# Designing a minibinder for a DUF7674 family protein

The target was a DUF7674 family protein from Edaphocola.

Target sequence: MIHKNEAAIAIIDIMPEAEQDIQTALNKGAFAVVQLFTQKIKQLVADERLAMAEQAMKIMDKIYGQGDHLLKLAVEHTFIFSLRSIAARTKNPCFWGCVPMGLYTAYIHQIYRSNI

Starting binder: MSAREEELRFLYRELLEAIGIMEEISPGMDLSEFTEAMLETIASTEDPDELEDKYNKAMVQAFEVVEAELEQ

Modelled complex:
């Protein structure tokens, strides 16, 4: 099980240029860390850097799968919440193929919950 | 149902889910002002990108308060 500090380290490892921003967000908590990471992934997709976005989403999937309760909630209410709009805005048809299965499954469950 | 109506139902449903989670984590927390502000945002924001930004920012801020109280 990982906590917000380990999540921040994993993000910085793949995005060393974001270290200061992630450390600032870490002072606010898990939600701020994951929200900032979500914004970074959204920018990668907008810039059509899908190989890098896929690598980042694998780290998000690890945070979701191995994270404590607060990390799981943070991923659900920031990143997974954003997936449908990210997918709608991208012109790349390969986007969904880049989304790790754990995050995709959680997204589908969220959509089912919302369409009653 | 229009795409806009589907979006509003999704946001309303997610708001209700989030309120339930916050009440479970922090029983007795007064969420009335957050709920009212969020419902106003959903009803009054016509631009979809602006609505998503406002909704998500407010939602994250509310969860940050819950998180801070849990760590006390």

Every structure and every effect on binding described here came from computation, with nothing measured in an experiment.

## Around the target's F81 and H77

The first candidate carried the binder mutations F10R/D49E/M59K. In helix 1, F10 had nestled among the target's F81, R84, Q110 and I111; in helix 3, D49 had paired with target R89, while M59 lacked a steady partner. Predicted affinity decreased sharply. E49 kept the salt bridge and K59 hydrogen-bonded to the backbone of target H77, but R10 put a positive charge beside target R84, which lost its bridge to binder E7. Repulsion was a likely contributor.

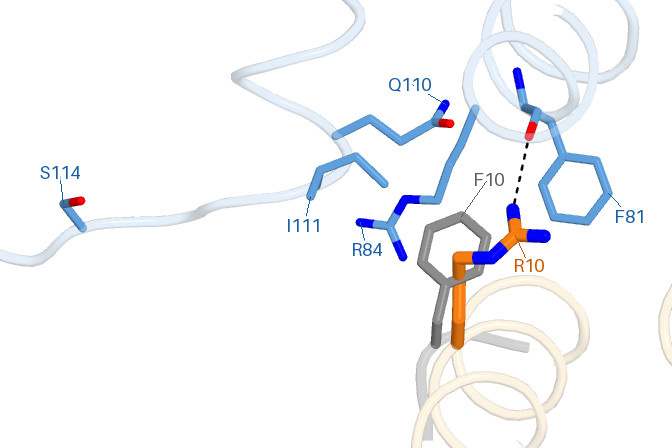
F10R, with the old side chain in gray, the new one in orange, and target residues including F81, R84 and I111 in blue. Dashes in these pictures mark polar contacts in a single prediction; the text counts only contacts that most of the models share.

Next came E7M/F10R/E14D, replacing the same ring and two glutamates that had bridged to the target's R84 and R113. By the model, this candidate was far less likely to bind. No reliable bound structure emerged, so we could only suspect that adding positive charge and removing an acid suited those arginines poorly.

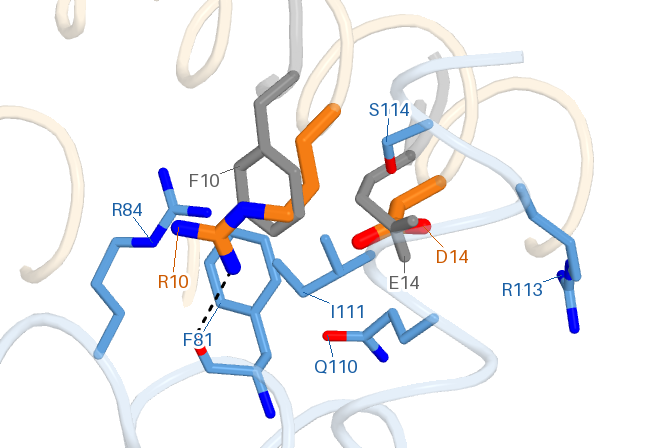
F10R and E14D beside the target's F81, R84 and R113.

R13K/I21T/F63M spanned both contacting helices. R13 had touched the target's S114 and R113 backbone, I21 its L73, and F63 its F31 and H77. The combination was predicted to be very harmful. K13 lost the backbone hydrogen bond and M63 lost target H77, although T21 still reached L73. Giving up the aromatic ring may have mattered, but its effect was not isolated.

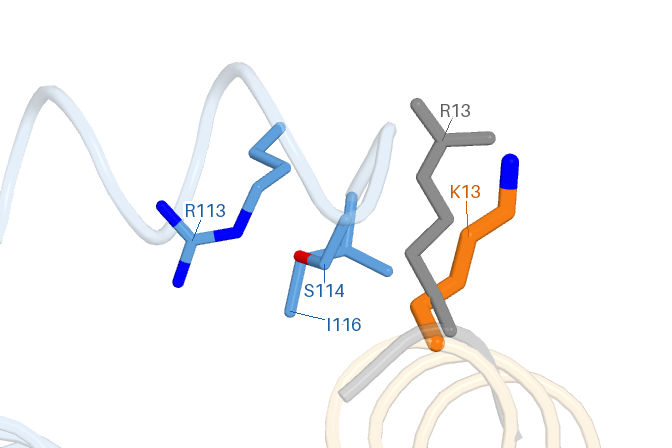
R13K near the target's R113, S114 and I116.

In E6K/N56L, E6 had no regular partner, whereas N56 had rested on the target's F81 and hydrogen-bonded to its Q35 and H77 backbone. Predicted affinity increased greatly, and this became the working design. L56 kept the F81 contact without either hydrogen bond, K6 grazed target R84 and I116, and binder F10 also reached I116. A nonpolar neighbor plausibly suited F81 better than an amide, though either mutation could have contributed.

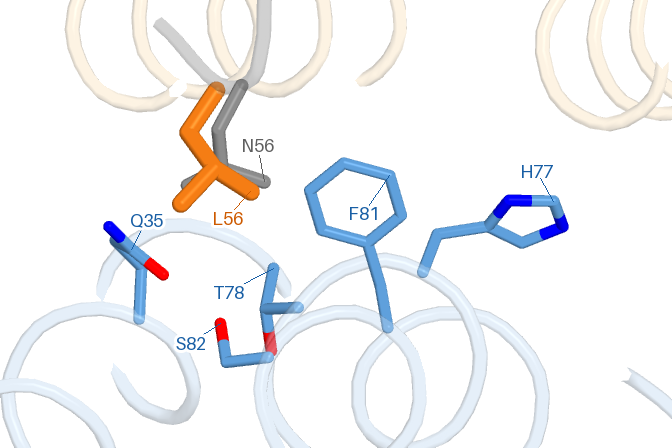
N56L among the target's Q35, H77, T78 and F81.

## The margins of the interface

E23K/E24R reversed two charges in helix 1, neither in steady contact with the target. The model made this candidate more likely to bind, and both mutations joined the working design. The new side chains found no lasting partners either, so contacts did not explain the gain.

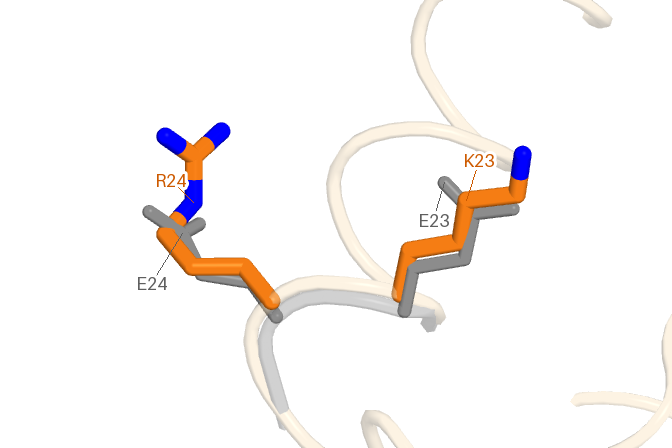
E23K/E24R, with no target residue close enough to be drawn.

With A18S/F63W/E64Y, we returned to F63, lying against the target's F31 and H77. A18 had only brushed that histidine, and E64 the target's K28 and A32. Predicted affinity stayed about level, and the working design stood. S18 hydrogen-bonded to H77 and Y64 leaned on K28, but W63 lost H77 and binder E67 lost some packing. Gains and losses may have canceled.

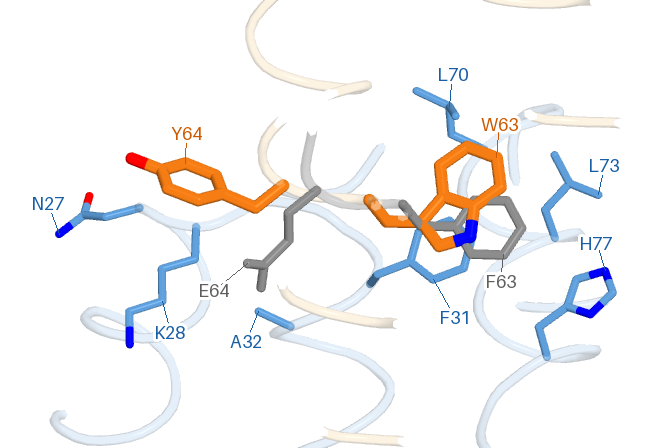
F63W and E64Y with the target's K28, F31, A32 and H77.

K6P/Y55F changed a lysine by now resting on target I116 and a tyrosine lying against target F81. Predicted affinity decreased. F55 retained its partner, but P6 scarcely reached I116, and binder E7 lost its bridge to target R84. Proline, lacking a backbone amide hydrogen, may have disturbed helix 1, though the missing tyrosine hydroxyl could also have counted.

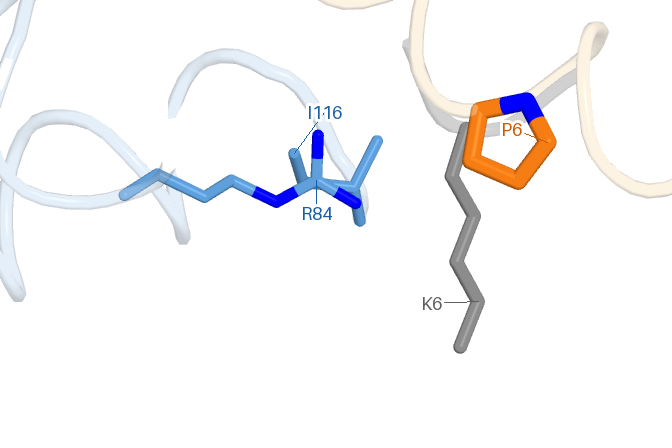
K6P beside the target's R84 and I116.

Toward the end of helix 3, E64D/L70M altered the glutamate skimming target K28 and A32, and the binder leucine touching the target's own L70. The pair was predicted to be harmless, but offered no advantage and was not kept. D64 settled against K28, and M70 preserved the leucine contact. Binder E67 exchanged contacts at target A30 and F31 for a bridge to target K4, apparently an even trade.

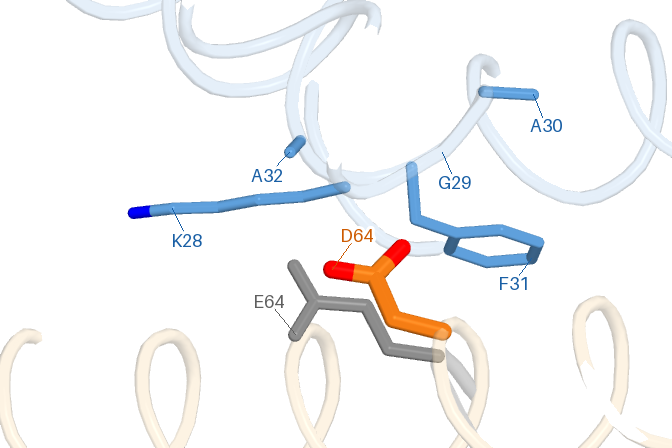
E64D alongside the target's K28 through A32.

R13S/I21V/I25L ran along helix 1, where R13 had leaned on target S114, I21 on target L73, and I25 had grazed target H69 and L73. Predicted affinity increased, and all three entered the working design. S13 added a hydrogen bond to S114, V21 held on to L73, and L25 remained marginal. The new bond offered one possible explanation, but serine was not tested alone.

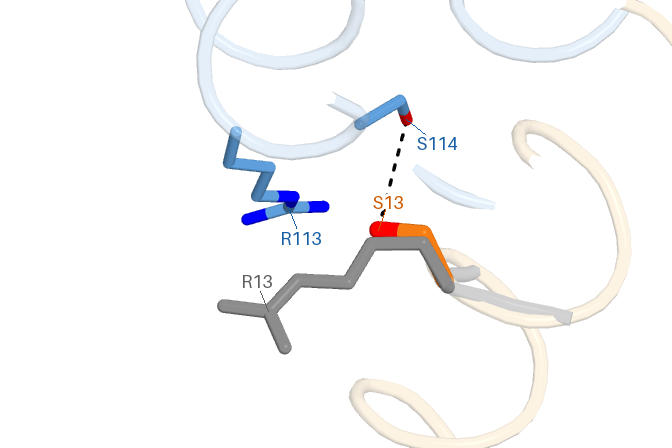
R13S next to the target's R113 and S114.

## The target's aromatic patches and basic residues

F10R/L70I replaced the ring contacting the target's F81, I111 and I116, together with the leucine facing target L70. The model rated this candidate less likely to bind. R10 hydrogen-bonded to the F81 backbone but lost both isoleucines and again approached target R84, while I70 made only glancing contact. Reduced nonpolar packing and charge repulsion probably outweighed that bond.

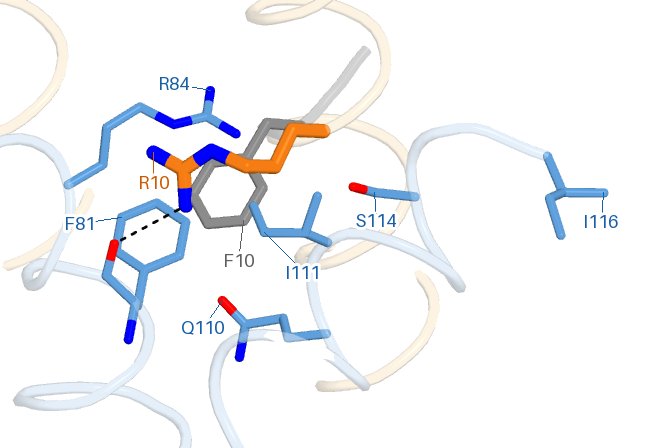
F10R amid the target's F81, R84, I111, S114 and I116.

In D49K/V60R, the outgoing aspartate had bridged to target R89, and the valine had sat against target F31 and Q35. A steep decrease in predicted affinity followed. The model could not place the binder with confidence, leaving the new contacts unknown. Lysine might have repelled R89, and arginine might have fitted poorly beside F31.

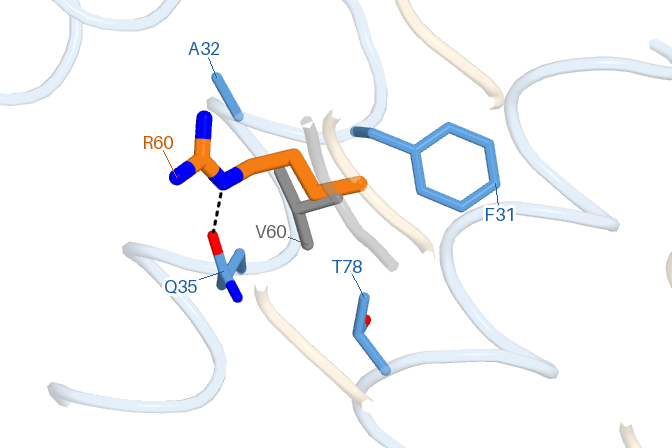
V60R near the target's F31, A32, Q35 and T78.

E7V/E14A/E17K took up the glutamates of helix 1: E7 had paired with target R84, and both E14 and E17 with target R113. These mutations were predicted to be strongly harmful. All those bridges disappeared. V7 hardly met R84, A14 kept only target F81, and K17 brought its positive charge near R113, suggesting that this surface needed acidic partners.

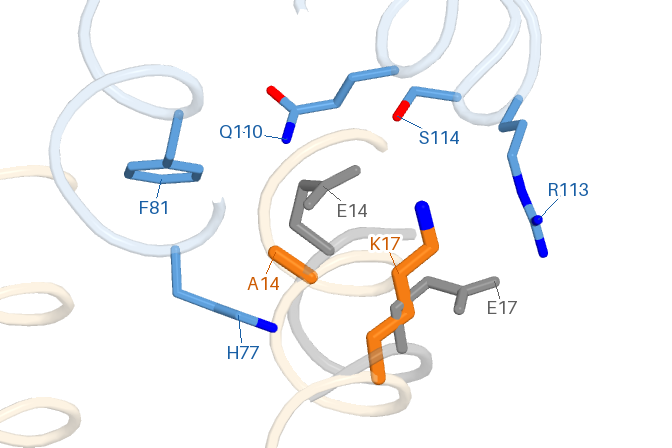
E14A and E17K facing the target's F81, Q110 and R113.

On helix 3, E52D/V60M/F63W shortened the acid that had engaged target K42 and S85, and enlarged two residues resting on target F31. Binding became less likely, by the model. D52 kept S85 but switched its bridge from K42 to target R84, while M60 and W63 both touched more of the target. The extra contact did not suffice; perhaps the switched bridge or the added bulk shifted the fit.

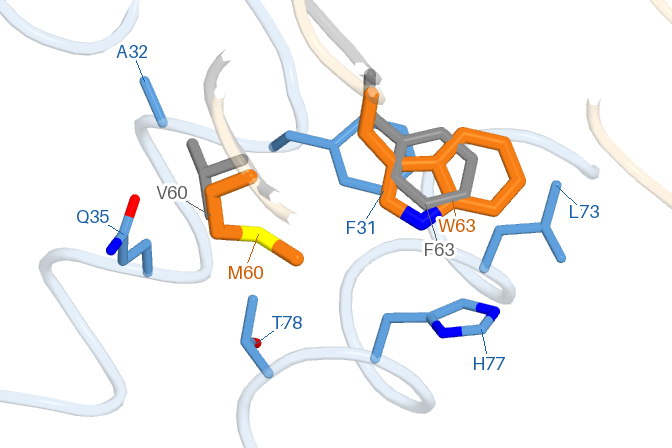
V60M and F63W with the target's F31, Q35, L73, H77 and T78.

F10T/D49N/L70E sampled separate sites: the ring against target F81, I111 and I116, the acid paired with target R89, and the leucine against target L70. Predicted affinity decreased substantially. T10 and E70 made only faint contacts, N49 had no steady partner, and the bridge from binder E7 to target R84 vanished. The damage probably reflected several losses together.

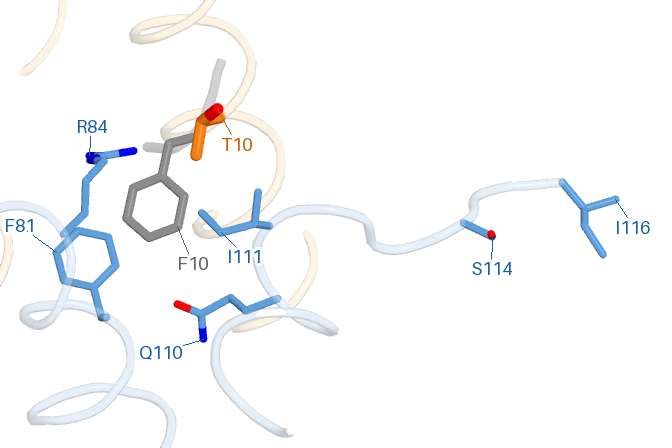
F10T among the target's F81, R84, I111 and I116.

Then came S13Q/A18G, changing the serine hydrogen-bonded to target S114 and the alanine just brushing target H77. Predicted affinity was essentially unchanged, and the working design stayed. Q13 lay against target R113 and S114 without the hydrogen bond, and G18 remained peripheral. The serine's bond therefore seemed dispensable, or replaceable by packing.

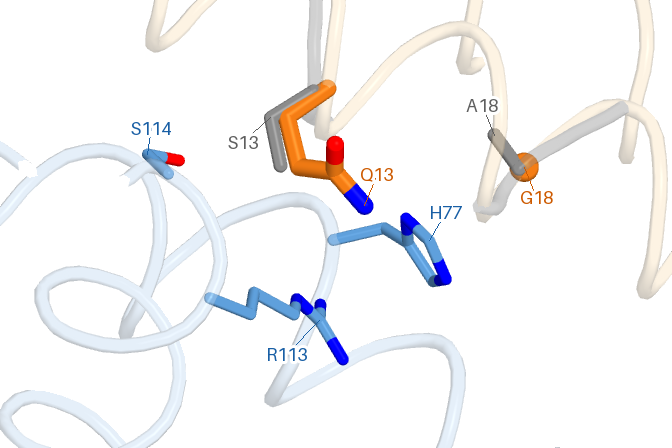
S13Q/A18G near the target's H77, R113 and S114.

E52V/F63E/E71P altered the acids bridging to target K42 and K4, along with the ring against target F31 and H77. The model found this candidate much less likely to bind and gave no dependable arrangement for the complex. Removing those acids, putting charge beside F31 and introducing a helical proline were all plausible costs.

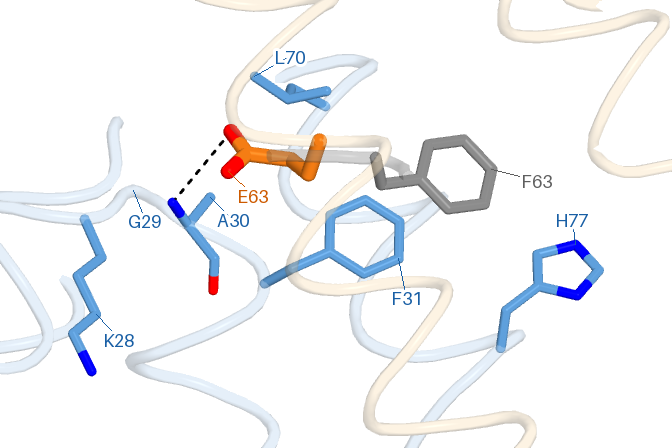
F63E beside the target's F31, L70 and H77.

## The whole interface

The best design carried E6K/R13S/I21V/E23K/E24R/I25L/N56L. Its predicted affinity was far above that of the starting binder, and its interface was modelled with confidence.

Final binder: MSAREKELRFLYSELLEAIGVMKRLSPGMDLSEFTEAMLETIASTEDPDELEDKYLKAMVQAFEVVEAELEQ

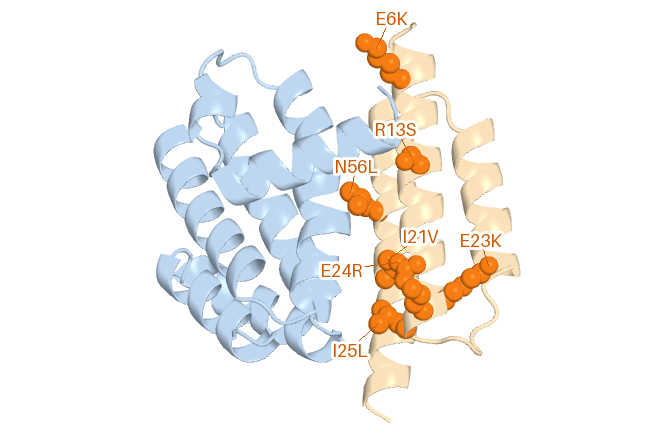
The final complex, with the target in pale blue, the binder in pale orange, and side chains differing from the start as orange spheres.

So what did this target want? Mutations always came in groups, which left the lessons for single positions as inferences. The predictions favored nonpolar or aromatic side chains around the target's F81, supplied by binder F10, L11, Y55 and L56. Around target F31 they favored the binder's compact V60 and aromatic F63, with binder V21 and L70 covering nearby target leucines.

They also favored acids opposite the target's basic residues: binder E7 against R84, E14 and E17 against R113, D49 against R89, E52 against K42, and E71 against K4. Binder positions 13, 18 and 64 appeared more forgiving.

The predictions argued against polar or charged replacements for the binder's F10 and F63, positive charges facing the target's arginines, and prolines in the contacting helices. Matching charge and nonpolar surface appeared to matter more than simply touching more of the target.